The target is an RNA polymerase sigma-70 region 2 domain-containing protein from a Flavobacteriales bacterium, possibly one domain of a larger chain. Its site is mostly helical, with a hydrophobic patch bordered by polar and charged side chains. The binder is a 118-residue nanobody, numbered sequentially. All structures and effects on binding are computed, not measured.

Target: MSDQELLEGLRAHDRKVVERVYELVRPGLIKYVRDNSGTRDEALDIIQEAMLVAYLHITGPDFALTSALGTYVQGIGRNLWLKHLERYKKRYTPESHLRRSDNEA

Starting binder: EVQLVESGGGLVQPGGSLRLSCAASGYLFQFLYVGWYRQAPGKGREFVAAIKASGGTNYADSVKGRFTISRDNSKNTVYLQMNSLRAEDTAVYYCAAKLTTESPWKYWGQGTQVTVSS

In silico complex, binder last:
Amino acid sequence: MSDQELLEGLRAHDRKVVERVYELVRPGLIKYVRDNSGTRDEALDIIQEAMLVAYLHITGPDFALTSALGTYVQGIGRNLWLKHLERYKKRYTPESHLRRSDNEA
Amino acid sequence: EVQLVESGGGLVQPGGSLRLSCAASGYLFQFLYVGWYRQAPGKGREFVAAIKASGGTNYADSVKGRFTISRDNSKNTVYLQMNSLRAEDTAVYYCAAKLTTESPWKYWGQGTQVTVSS
């Protein structure tokens, strides 16, 4: 499936195309997060966040793809992970990293 | 934008079961983290359960083993199966959603009443 076909599917809100793009970027982002102080579970969360950001950009007005789609989404995911690491450093100075939880009291 | 509508509340006897549904509008559902909160009269809103976009689940200690959260992305719906209900489970149950693990719960439903009484 070409990048143009993937873009058209995303703009049509096609769930199967969203899943296809997810699988395209998953291996590279799992490796990146694991190579950079993260766990597999953290990588899965980052991939979902990257897909959301890409999806909102692509379905928004005036978006034009200037790179391969996988490269674009992977770039978003890497930046999100780096921002995550910086927030942990500022928030938990005595520790080098922190596991995430959805549990709220 | 995301709108959440809860259903499935009602009156049930202690030990009974109910299944709550949270239907989401729009095309962002597969990216949503979805949770259930409850609020009894005169009390603050209490976390019950959540399910991540990636599929991971989390439960309050008070409901572990009795409640099960699940999602069906093809129906844009999250379910809360509530078994072995007790009087202290009586509350308005709210569906909530957010887009990232670190964001606050941004989207809220109107709530559905669950009453556990003899």
């Amino acid at each position: 499936m070409s990048d143009q076909e993937l873009l058209e599917g995303l703009r049509a809100h096609d769930r199967k195309v969203v899943e296809r793009v997810y699988e395209l970027v998953r291996p590279g982002l799992i490796k990146y997060v694991r190579d950079n102080s993260g766990t597999r579970d953290e990588a899965l969360d980052i991939i979902q966040e990257a897909m959301l950001v890409a999806y909102l950009h692509i379905t928004g007005p005036d978006f034009a793809l200037t790179s391969a789609l996988g490269t674009y989404v992977q770039g978003i995911g890497r930046n999100l992970w780096l921002k995550h690491l910086e927030r942990y450093k500022k928030r938990y100075t005595p520790e080098s990293h922190l596991r995430r939880s959805d549990n709220e009291a | 934008e995301v709108q959440l509508v809860e259903s499935g509340g009602g009156l049930v006897q202690p030990g009974g079961s109910l299944r709550l549904s949270c239907a989401a509008s729009g095309y962002l559902f597969q990216f949503l983290y979805v949770g259930w909160y409850r609020q009894a009269p005169g009390k603050g809103r209490e976390f019950v359960a959540a399910i991540k976009a990636s599929g991971g689940t989390n439960y309050a200690d008070s409901v572990k083993g009795r409640f099960t959260i699940s999602r069906d992305n093809s129906k844009n719906t999250v379910y809360l199966q509530m078994n072995s209900l007790r009087a202290e489970d009586t509350a308005v149950y709210y569906c909530a959603a957010k887009l990232t693990t670190e964001s606050p719960w941004k989207y809220w439903g109107q709530g559905t009443q669950v009453t556990v009484s003899s």

Initially, the binder's CDR1 covers the patch, with F31 against target V18, M51, L52 and Y55. CDR2 engages target D45 and Q48, and CDR3 reaches target E49, L52, H84 and R87.

W105Y, in CDR3, leaves the binder's predicted hold on the target about as it was. Neither aromatic side chain touches the target consistently, and W105 stays.

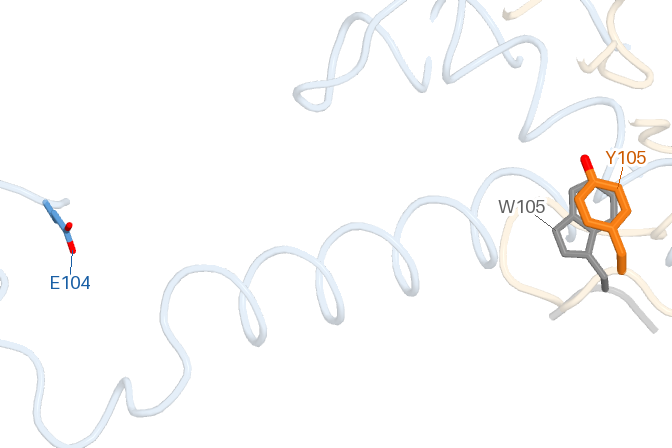
W105Y near target E104, with the old side chain gray, the new one orange and target residues blue. These views use one predicted model apiece and draw its polar contacts as dashes; the text goes by what most predictions agree on, which may be fewer bonds.

L28F, in CDR1, makes a much weaker predicted binder. Leucine rests against target Y55, whereas the mutant cannot be placed reliably on the target. The larger, rigid ring may not fit here, and L28 is kept.

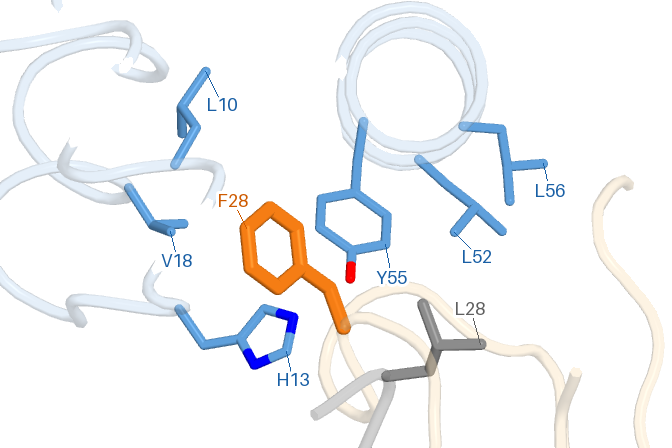
L28F with target H13, V18, L52, Y55 and L56.

F31M, also in CDR1, brings a large loss in predicted complex formation. No dependable binding arrangement emerges once the ring against target V18, M51, L52 and Y55 is gone. Flexible methionine probably cannot replace that broad, flat surface, so F31 stays.

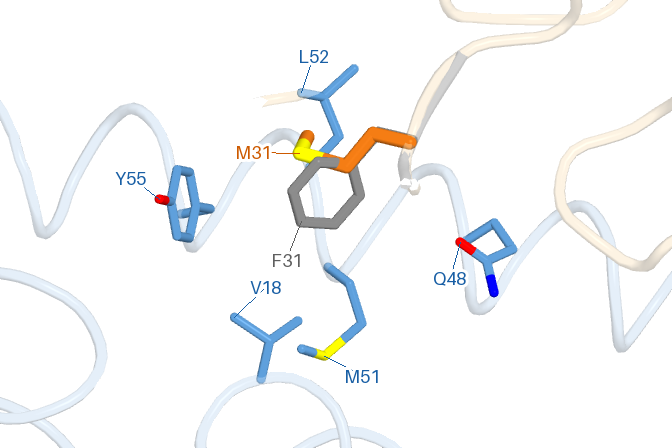
F31M, overlaid on the earlier pose, with target V18, Q48, M51, L52 and Y55.

With Q30M in CDR1 and T100V in CDR3, interaction is predicted to be favoured. Binder residue 30 still meets target V18, binder residue 100 still meets target E49, and binder A50 gains contact with target A105. Both swaps replace polar groups with nonpolar ones that may bury more easily, but neither can be credited alone. This mutant becomes the best design so far.

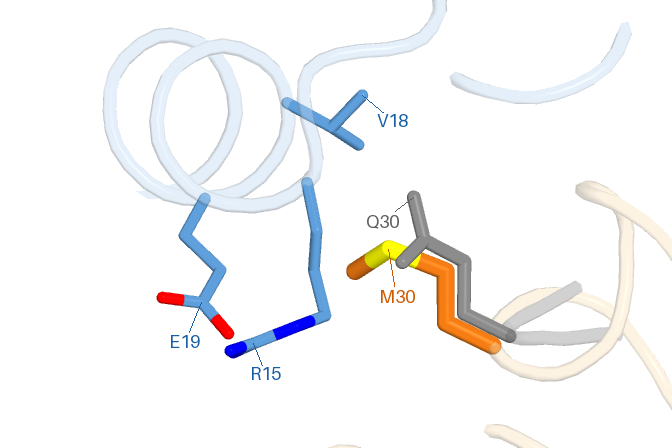
Q30M with target R15, V18 and E19.

N58I, in CDR2, is predicted to roughly match the best design so far. Asparagine only grazes target A105, isoleucine finds no lasting partner, and binder A50 loses its A105 contact. These contacts appear to matter little, and the swap is not adopted.

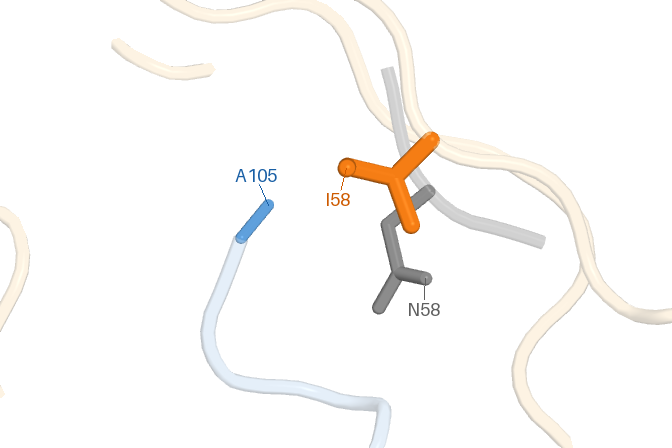
N58I beside target A105.

Y27F with Y33P, both in CDR1, loosens the predicted hold. F27 adds target V18 and Y55 to tyrosine's contact with H13, while P33 loses marginal contacts with target D45 and A105. Binder K52 settles against target D45 and binder N76 hydrogen-bonds to target R15, but binder L99 leaves target L52. The lost hydroxyl at 27 or proline's backbone constraint could be responsible, and both swaps are dropped.

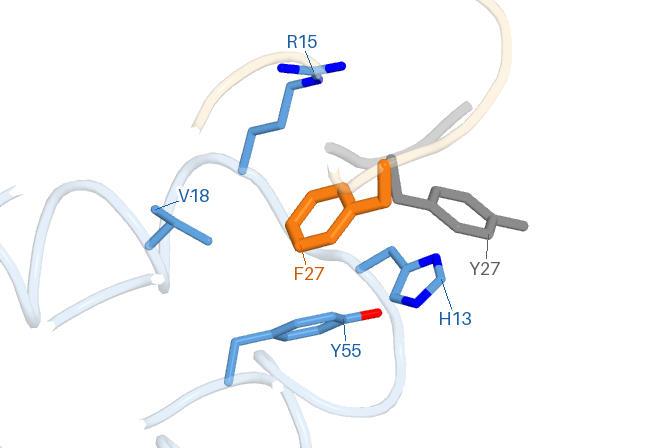
Y27F with target H13, R15, V18 and Y55.

S103A, in CDR3, gives a binder predicted to be about equally good. Neither side chain engages the target steadily, although the pose moves and binder A50 separates from target A105. Serine is retained.

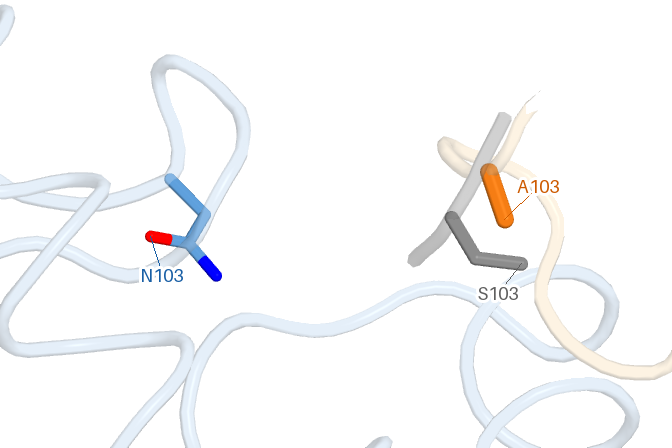
S103A near target N103.

Y27I brings a loss in predicted binding. Isoleucine touches target Y55 as well as H13. Binder K52 and N76 again gain contacts with target D45 and R15, while binder A50 loses target A105. The added contacts do not explain the decline, but tyrosine's polar ring may suit the neighbouring histidine better. Y27 stays.

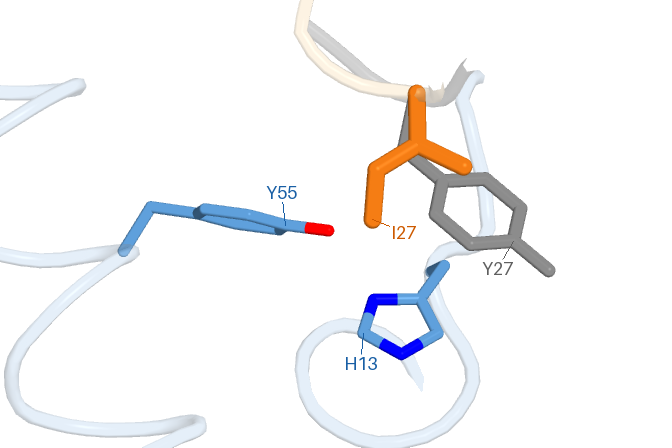
Y27I with target H13 and Y55.

With L99I and S103M, both in CDR3, interaction is predicted to be strongly disfavoured. I99 keeps leucine's contact with target L52, M103 has no stable partner, and only the contact of binder A50 with target A105 disappears. This does not account for so large a drop, and neither swap is kept.

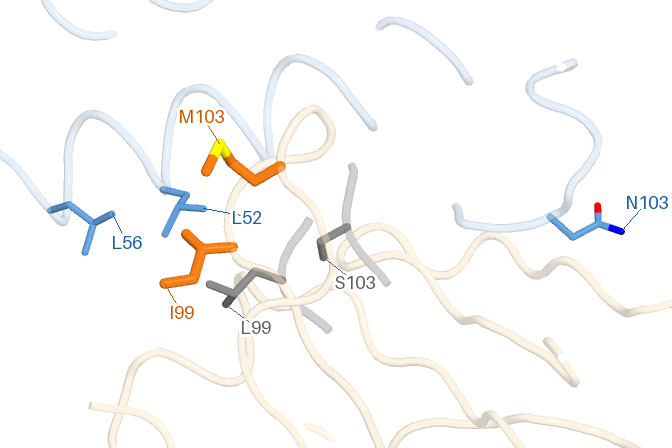
L99I and S103M with target L52, L56 and N103.

K52N, in CDR2, leaves the best design so far as much the better predicted binder. Lysine forms a salt bridge with target D45, and the mutant has no reliable pose. Short, neutral asparagine presumably lacks the reach and charge to replace it, so K52 stays.

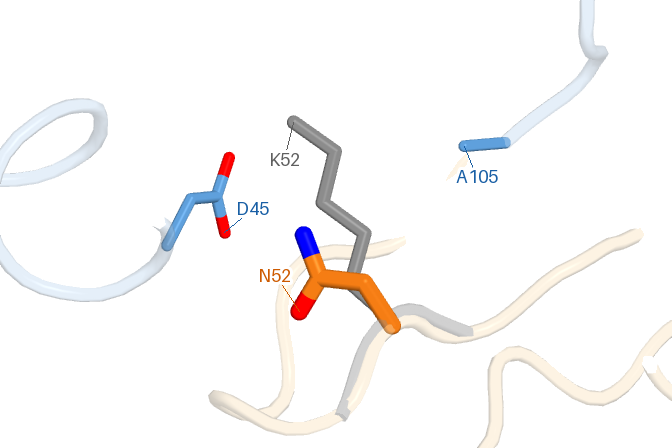
K52N, overlaid on the earlier pose, with target D45 and A105.

K98E, in CDR3, tightens the predicted hold. Lysine only brushes target E104, whereas glutamate forms a salt bridge with target R100, a plausible source of the gain. The pose also shifts: binder K52 lies against target D45, the backbone of binder N73 hydrogen-bonds to target R15, and binder T101 meets target L52. Binder A50 loses target A105. This mutant becomes the best design so far.

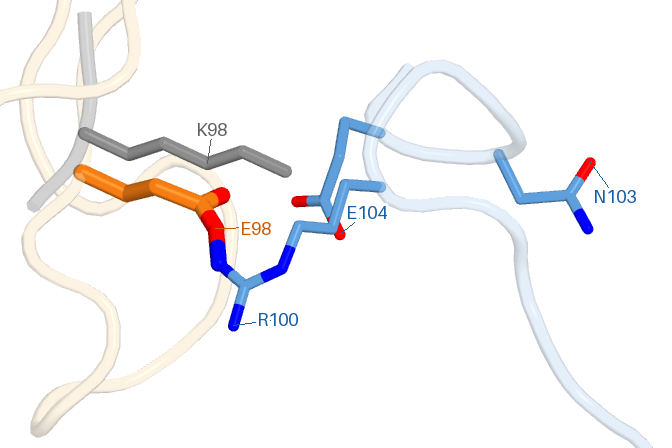
K98E with target R100, N103 and E104.

K106E, also in CDR3, yields a weaker predicted binder. Neither residue contacts the target steadily, but the pose changes and binder K52 fits less closely against target D45. The effect is probably indirect, and K106 is kept.

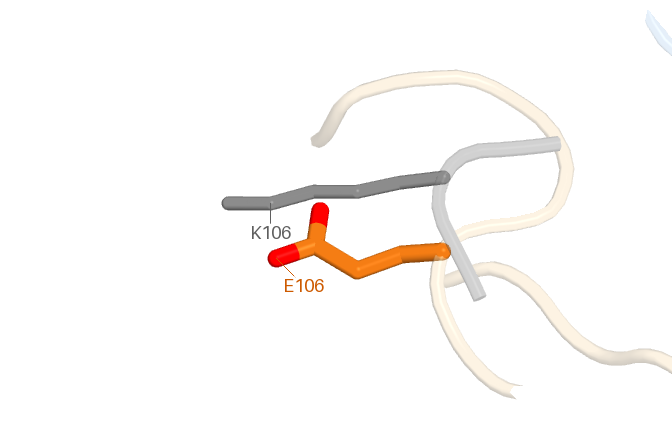
K106E, with no target residue near enough to draw.

L28T, in CDR1, causes a large loss in predicted complex formation. Leucine lies against target Y55, while the mutant has no trustworthy placement. With the rest of this design unchanged, small, polar threonine appears to be a poor substitute, and the mutant is set aside.

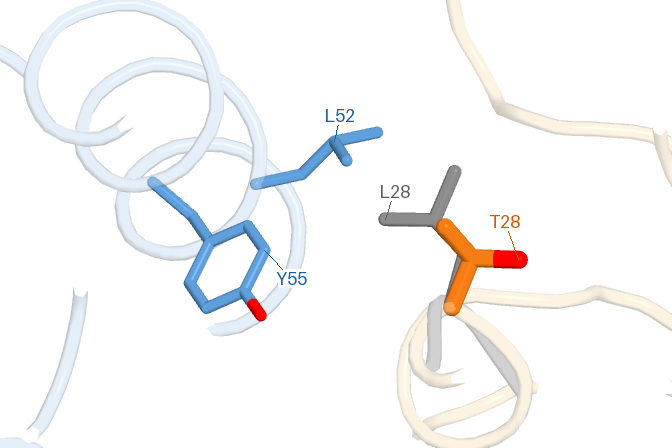
L28T, overlaid on the earlier pose, with target L52 and Y55.

With N58I in CDR2 and E102Q in CDR3, interaction is expected to be strongly disfavoured. Binder N58 now hydrogen-bonds to target S101, which isoleucine cannot do, while binder residue 102 has no steady contact before or after. The pose shifts, and binder K52 and W105 lose close contact with target D45 and S101, respectively. N58 may matter more than it did earlier, but E102Q could also be responsible. Neither swap is adopted.

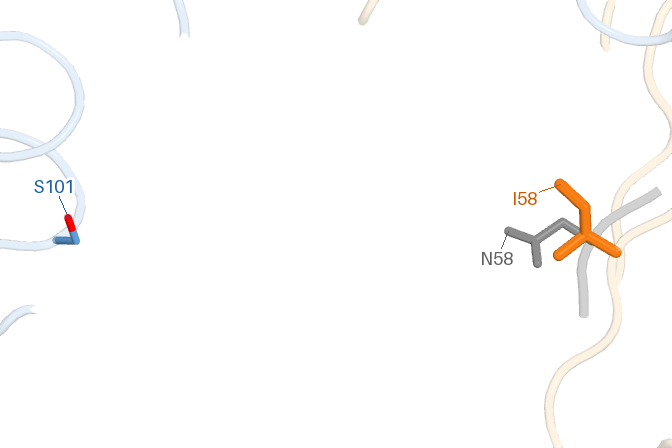
N58I beside target S101.

Y27N with Y33F leaves the best design so far as the better predicted binder. N27 still touches target H13, but F33 loses tyrosine's contact with target R100, and binder W105 loses target S101. The smaller side chain at 27 would fit the earlier declines there, although the two effects cannot be separated. Both swaps are dropped.

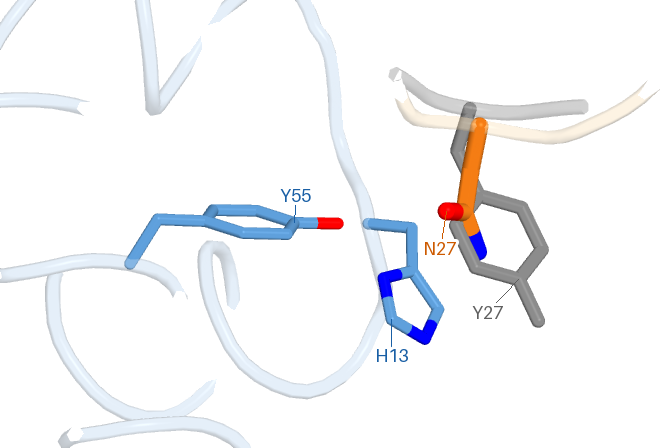
Y27N with target H13 and Y55.

L28T with Y33N, both in CDR1, tightens the predicted hold and is carried forward. T28 only skims target Y55, N33 gives up the contact with target R100, and binder K52 and W105 lose close contact with target D45 and S101. These losses do not explain the gain. Because L28T alone fares so poorly on the same background, Y33N makes the difference in this pairing, perhaps by letting CDR1 settle differently. Its effect without L28T is untested.

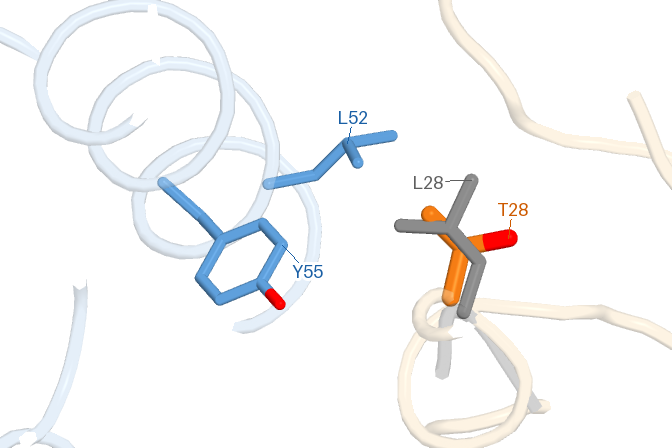
L28T with target L52 and Y55.

This mutant is the best design overall, carrying L28T, Q30M, Y33N, K98E and T100V. It is predicted to bind far better than the starting nanobody, with moderate confidence in the modelled interface.

Final binder: EVQLVESGGGLVQPGGSLRLSCAASGYTFMFLNVGWYRQAPGKGREFVAAIKASGGTNYADSVKGRFTISRDNSKNTVYLQMNSLRAEDTAVYYCAAELVTESPWKYWGQGTQVTVSS

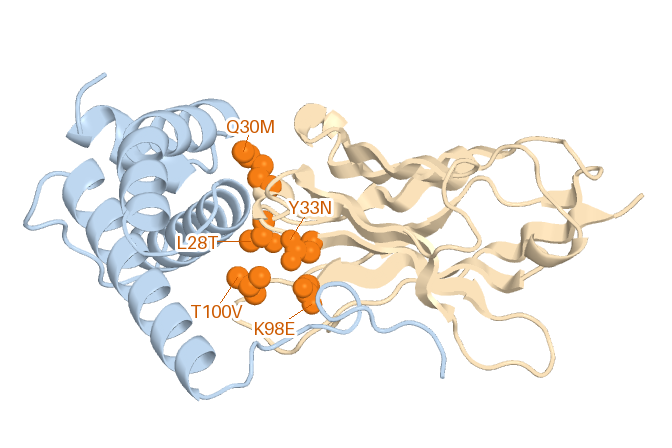
The final complex, with the target pale blue, the binder pale orange and side chains changed from the start as orange spheres.

The predictions favour a binder with an aromatic ring at 31 against target V18, M51, L52 and Y55, and a long, positive side chain at 52 paired with target D45. Around these, binder Y27 meets target H13, binder S54 hydrogen-bonds to target D45, and framework N73 and N76 hydrogen-bond to target R15. Binder L99 and T101 cover target L52, while binder A50 and W105 reach target L98.

Nonpolar residues at binder positions 30 and 100, facing target V18 and E49, are favoured as a pair. Glutamate is preferred to lysine at binder position 98, although its salt bridge with target R100 is not among the final contacts. The predictions argue against replacing binder Y27, F31 or K52, putting phenylalanine at 28, or reversing the charge at 106. Threonine at 28 is favoured only alongside asparagine at 33, so these two positions are best judged together.